# Designing a minibinder against a GCN5-related N-acetyltransferase

The target is a GCN5-related N-acetyltransferase from Candidatus Woesebacteria.

Target sequence: MIINLDIIPLEKKEDLRVMLKKYEQELTGLADPSEYKYLDSYWLKETRHPYFIKVDGEVAGFALVNQHCLVQDGGHNLAEFYVIPAFRKQGVGRTAAFQVFNLFCGNWELRELADNSRARVFWTNVLKDYTQNNFQETVLDTDNWHGPVQTFTTDYVKYDGLS

Starting binder sequence: MKYKKAVEMFLYVLDLDYTEAYKLKELLKSEHPEDAEISFEEIKKLVIKALKKLYKETGNEKYKKNAEKLEKADEKQVKRIYQIRKKGGFFGF

This is the structural model for those sequences.
Amino acid sequence: MIINLDIIPLEKKEDLRVMLKKYEQELTGLADPSEYKYLDSYWLKETRHPYFIKVDGEVAGFALVNQHCLVQDGGHNLAEFYVIPAFRKQGVGRTAAFQVFNLFCGNWELRELADNSRARVFWTNVLKDYTQNNFQETVLDTDNWHGPVQTFTTDYVKYDGLS
Amino acid sequence: MKYKKAVEMFLYVLDLDYTEAYKLKELLKSEHPEDAEISFEEIKKLVIKALKKLYKETGNEKYKKNAEKLEKADEKQVKRIYQIRKKGGFFGF
């Protein structure tokens, strides 16, 4: 089983739009989710990076990265992360998350809805393994966000003998 | 909750584009000072009234549709949608 990330090209925006509607529907329980307001920005802004998660060449989900941090002074934010139900519980999410974090050095954040304990457990386990337990969790209860935020920092890529 | 934050919450929750949301924001600015306290039911009522006014003035069906959806929404639903959309990042104005 080969798990990889592909940058989502503009011609695949509609495929992502459909998956984002399913993602929002799962989060809200609403039958008629609205449009993802930030979708177009992922092809207009240099700081926003849309990835498909692929399993053996088949689209299995998405990861959306931006720079909207709540706790740290700048960095990367794993804003949206989704694995199609058929690909769940096979290590796809964990492996894809590691690959996402490997794409960018520096400060990282991610956050979960306060009532989504399954997501919080998943991310805690992923981060324990990825950072060797070197991450922080802050629980916010503010007007801007209610829920846990995980933060960590990675070194810049080092190219011993290759740079 | 503070009036400024209450208005911001509805701007994230409503299905409006940037221009439409800006018009709503500008209309709501005159109702209360930014630091005034307002209940959920009070701000919801003001937002619905403003949406209906904008529909009457512009003919834009999105204002009417948002008002109808909001009439059926409770505070728990609105706050949860706000959190989900805040998770996605900054909604720029």

Every structure and outcome here comes from computer prediction, and none is a laboratory measurement.

## Round 1: G88E

The starting binder, our first parent sequence, has no reliable placement on the target, so its G88, in helix 5, has no known partners. What does glutamate do here?

Prediction: The replacement is predicted to impair binding. The binder's placement remains uncertain, so contacts cannot explain why.

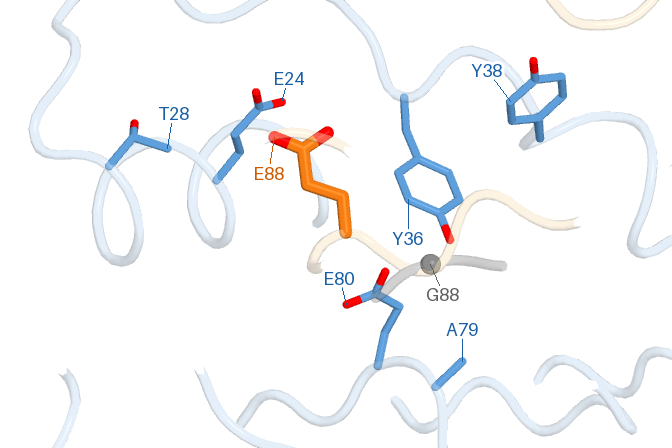
G88E near target Y36, Y38 and E80, with the old side chain gray, the new one orange and target residues blue. Here and below, any dashes link polar atoms that lie close in one sampled model; the discussion ignores those that don't recur across predictions.

## Round 2: K69R, Y82F, F90H

These binder positions lie in helix 4, helix 5 and a loop, respectively, and none has established contacts. How does replacing them together affect the complex?

Prediction: The combination is predicted to stabilize the complex and becomes the parent sequence. A defined interface appears, with R69 forming a salt bridge to target D32 and resting against S34. F82 only grazes target D143, as H90 does Y38 and H68. The salt bridge may anchor the binder, though no replacement is tested alone.

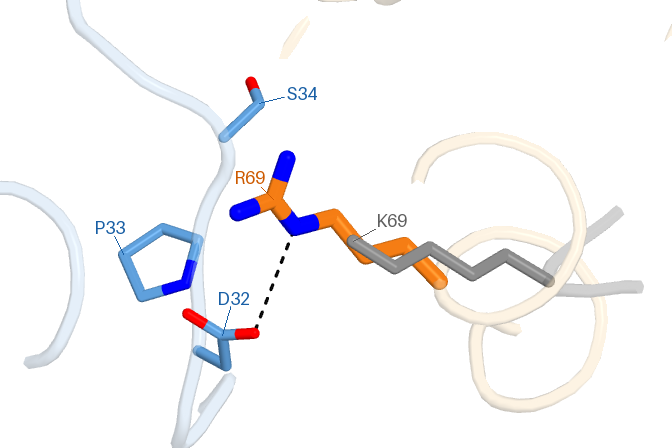
K69R beside target D32, P33 and S34.

## Round 3: R85K, K87M

In helix 5, binder R85 forms a salt bridge with target E24 and hydrogen-bonds to S34, E35 and Y38. Binder K87 pairs with target E80 and lies against A79, R111 and W145. What follows from lysine at 85 and methionine at 87?

Prediction: Together they are predicted to impair binding severely. The model can no longer place the binder reliably. Methionine cannot pair with target E80, a plausible cause, although R85K may contribute.

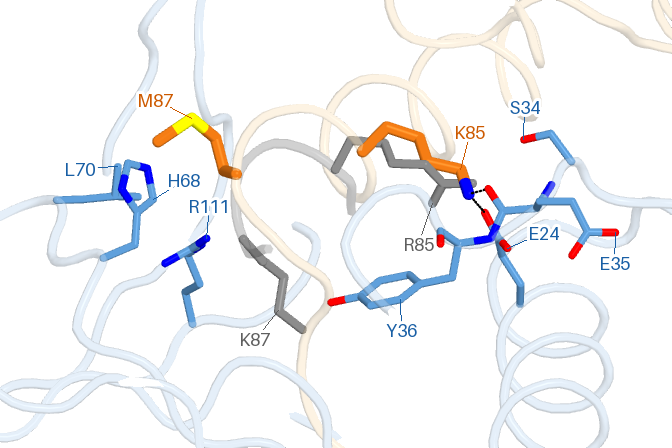
R85K and K87M with target E24, Y36, H68 and R111.

## Round 4: R85Q

Binder R85 reaches target E24 and the stretch from S34 to Y38. What happens with a shorter, neutral glutamine?

Prediction: A large improvement in binding is predicted, and R85Q enters the parent sequence. Q85 gives up the salt bridge but hydrogen-bonds to the backbone of target E35 and K37, keeping its own backbone bond to Y38. An amide, which both donates and accepts hydrogen bonds, probably suits this exposed backbone better than arginine.

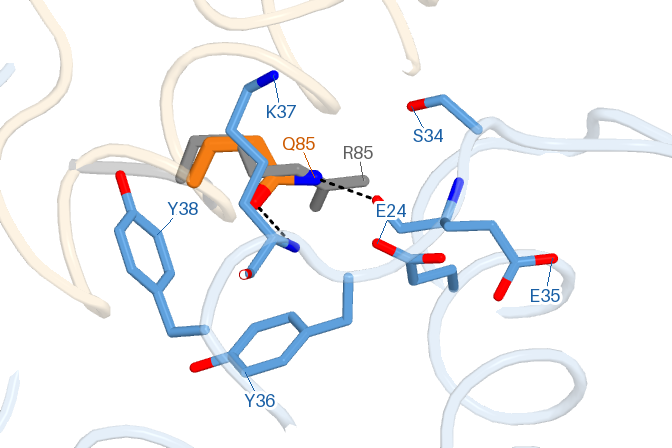
R85Q beside target E24, E35, K37 and Y38.

## Round 5: K5Y, R80N, I84M

Binder K5, in helix 1, forms a salt bridge with target D143. In helix 5, R80 pairs with target D115 and touches T28 and L113, while I84 meets L27 and Y36. How does the binder respond to replacing all three?

Prediction: The trio is predicted to destabilize the complex. Y5 still touches target D143, N80 retains only L113, and M84 meets E24 and L27. The lost salt bridges are a likely cost, but the individual effects cannot be separated.

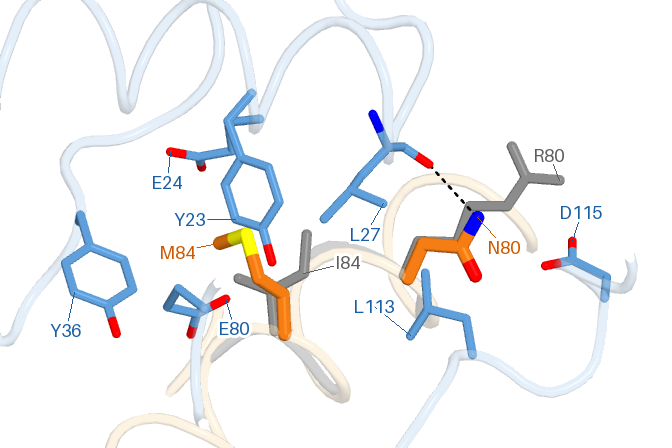
I84M and R80N with target E24, L27, L113 and D115.

## Round 6: K86G

Binder K86, in helix 5, touches and hydrogen-bonds to target N144. What is the effect of removing its side chain?

Prediction: This is predicted to impair binding greatly. The binder shifts, G86 makes a backbone hydrogen bond to target Y38, and binder K87 loses its bonds to target Y23 and N66. Glycine's flexibility may loosen the end of the helix and disturb its neighbors.

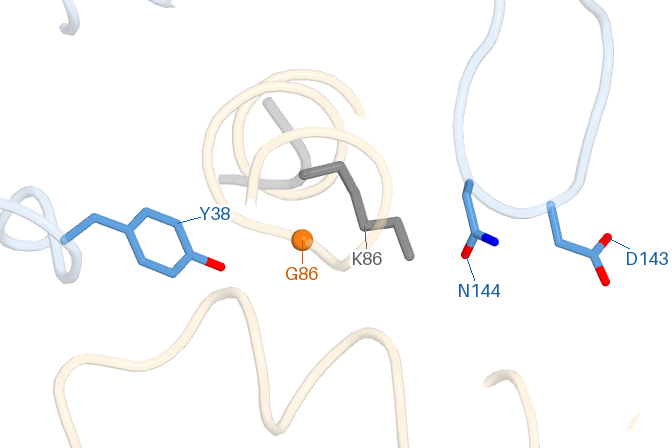
K86G with target Y38, D143 and N144.

## Round 7: G88S, G89R

Binder G88 ends helix 5 and G89 begins the following loop; their backbones hydrogen-bond to target R48 and Y38, respectively. What comes of giving both a side chain?

Prediction: The pair is predicted to destabilize the complex sharply. No dependable binding arrangement remains. This turn may need glycine's small size or unusual backbone angles, at either position or both.

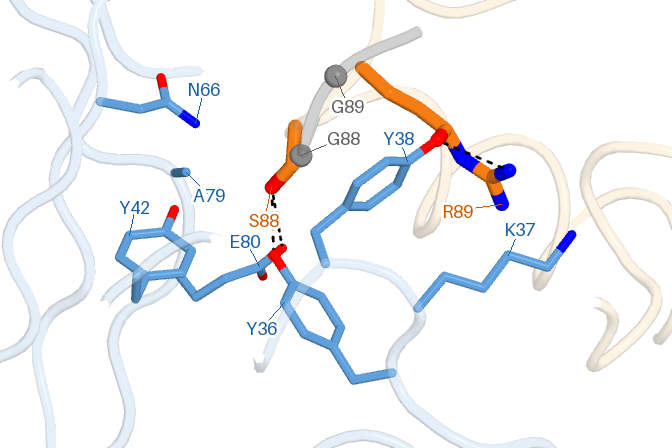
G88S and G89R near target Y36, Y38, Y42 and N66.

## Round 8: L14Q, Q83L

Binder L14, in a loop, bonds through its backbone to target K37. Binder Q83, in helix 5, lies against target L113, W145 and H146 and hydrogen-bonds to the H146 backbone. How does exchanging their residue types play out?

Prediction: The exchange is predicted to impair binding. Q14 keeps the backbone bond, while L83 retains target L113 and W145 but loses H146. Leucine's side chain cannot hydrogen-bond, which may explain the decline, though L14Q could also matter.

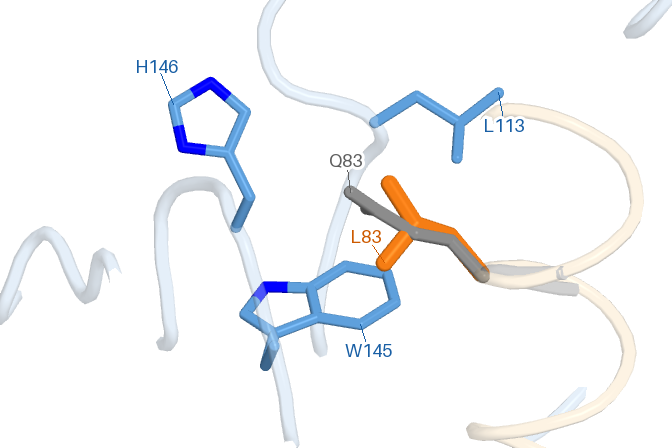
Q83L beside target L113, W145 and H146.

## Round 9: K5Y, V13G

In helix 1, binder K5 pairs with target D143, and the V13 backbone hydrogen-bonds to target S34. What do tyrosine and glycine do at these positions?

Prediction: These replacements are predicted to destabilize the complex. Y5 touches target D143 without a salt bridge, and G13 keeps the backbone bond. The missing charge, a floppier helix, or both could be responsible.

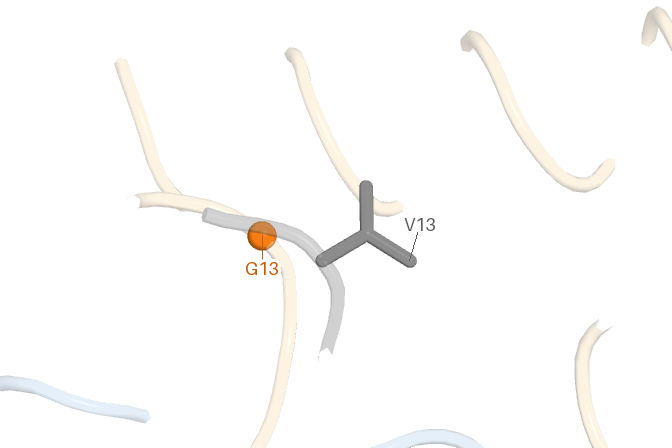
V13G, with no target residue near enough to be drawn.

## Round 10: G88E

Binder G88 now has a defined position, with its backbone bonded to target R48. How does glutamate fare in this setting?

Prediction: Binding is predicted to be strongly impaired. E88 gains a salt bridge with target R48 and hydrogen bonds to Y36, Y42 and N66, but sits near the negative E80. Binder Q85 also loses its bond to target Y38, and K87 its bond to Y23. Crowding and repulsion probably outweigh the new contacts.

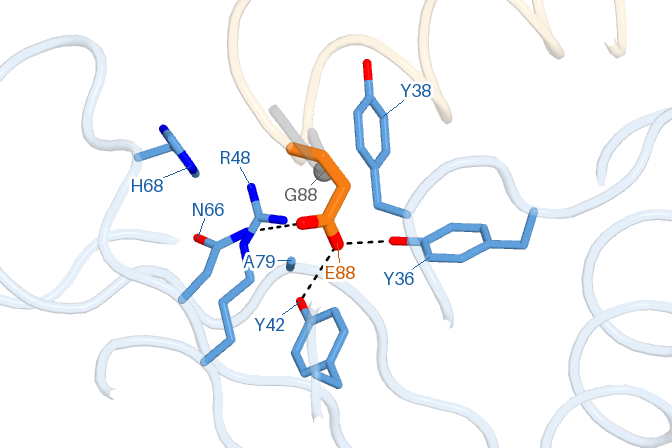
G88E among target Y36, Y38, Y42, R48 and N66.

## Round 11: I81V, F82A

In helix 5, binder I81 rests against target T28 and L30, while F82 only brushes D143. What happens when both side chains shrink?

Prediction: The pair is predicted to improve binding and joins the parent sequence. V81 keeps target T28, and A82 has no lasting contact. Binder Q77 and Q85 gain hydrogen bonds to the target's G29 backbone and E24, respectively, and K86 switches from target N144 to the D143 backbone. Less bulk may let the helix seat better, though neither replacement can be credited alone.

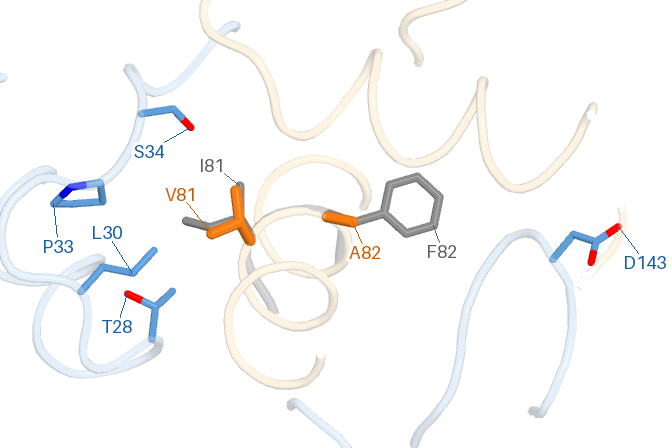
I81V and F82A with target T28, L30 and D143.

## Round 12: G88E

In the updated parent sequence, the G88 backbone bonds to target R48 and N66. What does glutamate do now?

Prediction: Once more, it is predicted to destabilize the complex greatly. E88 again pairs with target R48 and approaches E80, while binder Q85 and G89 lose their backbone bonds to target Y38. The side chain seems to pull its neighbors out of position.

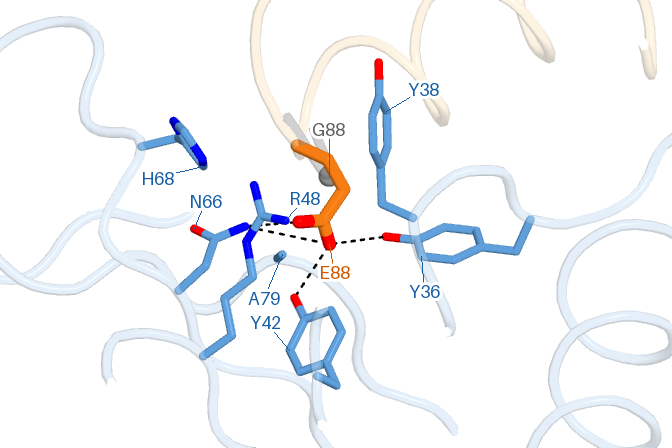
G88E with target Y36, Y38, R48, N66 and H68.

## Round 13: Q85Y

Binder Q85 hydrogen-bonds to target E24, Y38 and the backbone of E35 and K37, and lies against Y36 and K37. How does an aromatic side chain compare?

Prediction: Tyrosine is predicted to impair binding. It keeps most of these contacts and leans on target Y38, but loses the bond to the K37 backbone. Binder G89 also loses its bond to target Y38. The compact amide probably fits this stretch better than a ring.

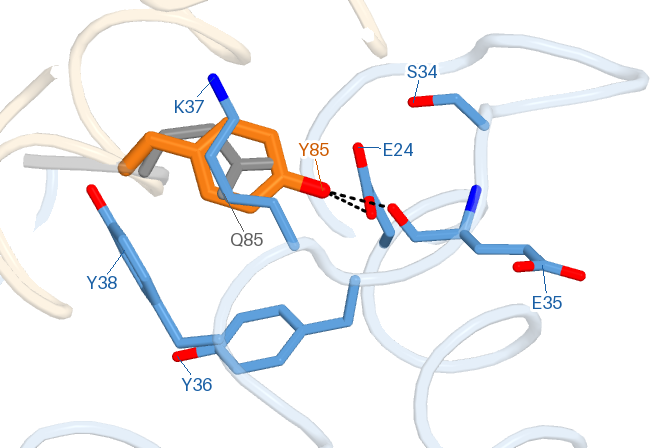
Q85Y beside target E24, E35, Y36, K37 and Y38.

## Round 14: K79Y

Binder K79, in helix 5, has no persistent contact with the target. What difference does tyrosine make?

Prediction: Binding is predicted to stay about the same, and the parent sequence keeps K79. Y79 reaches target H146, while binder G88 loses its bond to target N66. The added contact may be too peripheral to matter.

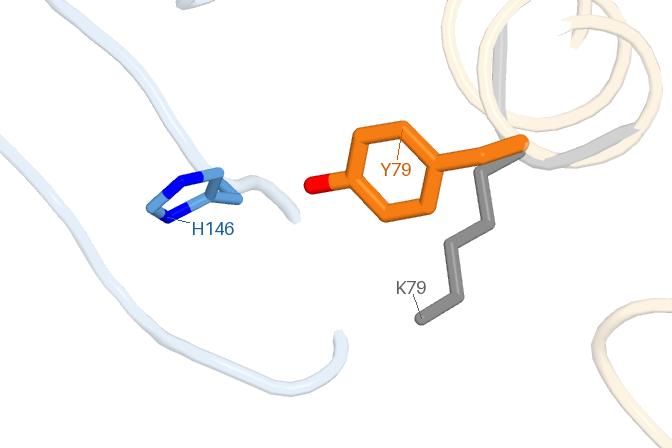
K79Y beside target H146.

## Round 15: Q83T, I84K, G88L

Binder Q83 contacts target L113, W145 and H146, I84 rests against target L27, and G88 bonds to target R48 and N66. How does the complex respond to these three helix 5 replacements?

Prediction: The set is predicted to destabilize the complex severely. The binder's position becomes unresolved. A shorter reach at 83, a charge beside target L27 and bulk at 88 are all possible causes.

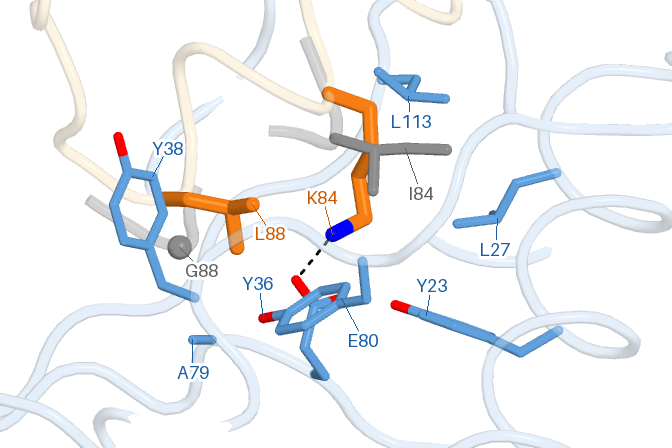
I84K and G88L near target Y23, L27, Y36 and E80.

## Round 16: F91Y

Binder F91, in the C-terminal loop, lies against target K37. What does adding a hydroxyl group do?

Prediction: F91Y is predicted to impair binding. The ring still meets target K37, and binder Y12 gains a backbone bond to that residue, so the contacts do not account for the decline.

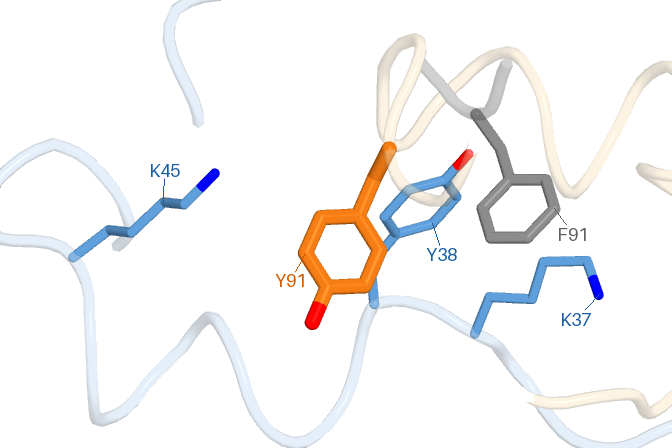
F91Y with target K37, Y38 and K45.

## Round 17: I84E

Binder I84 makes a hydrophobic contact with target L27. What follows from an acidic side chain here?

Prediction: A large destabilization of the complex is predicted. E84 still touches target L27 and hydrogen-bonds to Y23, but comes close to E80. Binder Q85 loses its bond to target E24. Partly burying a carboxylate near another acid is probably costly.

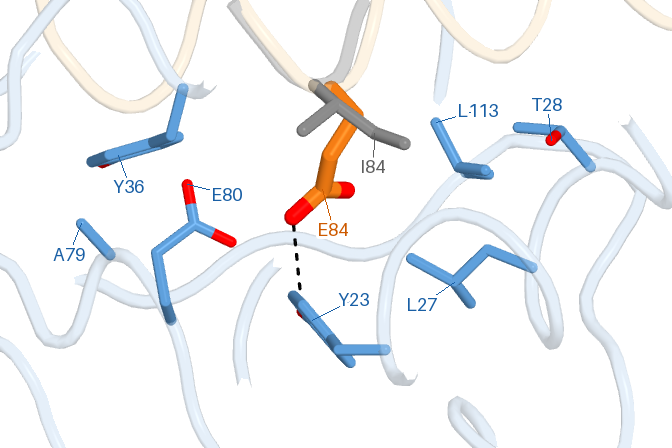
I84E among target Y23, L27 and E80.

## Round 18: K86G, K87P, G88E

Binder K86 bonds to the target's D143 backbone, K87 engages target Y23, N77, A79, E80, R111 and W145, and G88 bonds to target R48 and N66. What happens when all three change?

Prediction: The combination is predicted to impair binding greatly. G86 only skims target Y38, P87 touches R111 and W145 but loses E80, and E88 pairs with R48. K86G and G88E each fare badly alone, so proline's share is unknown.

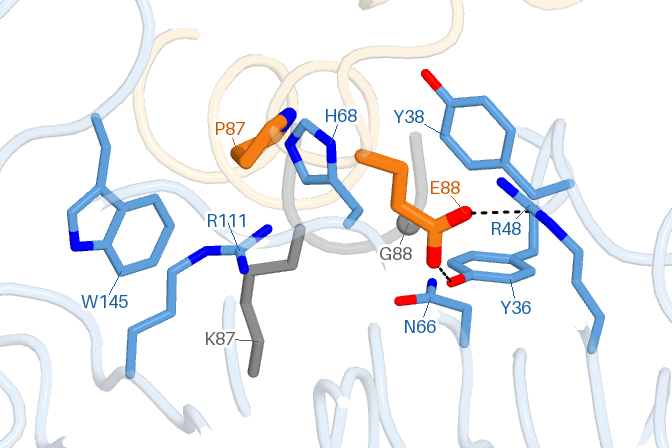
K87P and G88E with target Y38, R48, H68, R111 and W145.

## The resulting design

The best design is the parent sequence from round 11, carrying K69R, I81V, F82A, R85Q and F90H. It is predicted to bind far better than the start, with a confidently modelled interface.

Final binder sequence: MKYKKAVEMFLYVLDLDYTEAYKLKELLKSEHPEDAEISFEEIKKLVIKALKKLYKETGNEKYKKNAERLEKADEKQVKRVAQIQKKGGHFGF

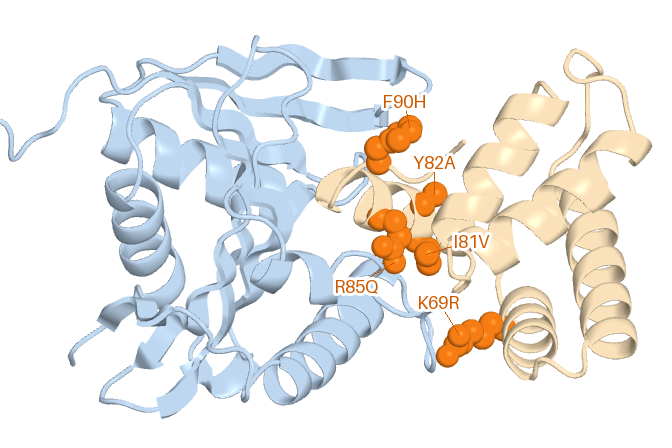
The final complex, with the target pale blue, the binder pale orange and side chains that differ from the start as orange spheres.

## What this target wants

Binder helix 5 and the following loop carry most of the modelled interface. The predictions favor glutamine at 85 to hydrogen-bond with target E24 and the E35 and K37 backbone, isoleucine at 84 against target L27, lysine at 86 near target D143, and glycine at 88 beside target R48 and N66. Phenylalanine is preferred to tyrosine at 91.

Other preferences rest on combined replacements and are less certain. The predictions favor positive side chains at binder 5, 69, 80 and 87, facing target D143, D32, D115 and E80, respectively. They also favor glutamine at 83 to reach the target's H146 backbone, smaller nonpolar residues at 81 and 82, and glycine at 89. Binder L11, V13 and L14 add backbone bonds to target S34 and K37.

The predictions argue against acidic side chains near target E80, glycine at binder 86, and every side chain tried at 88. Additional contacts do not ensure better predicted binding when they bring like charges together or disturb the backbone bonds to target Y38.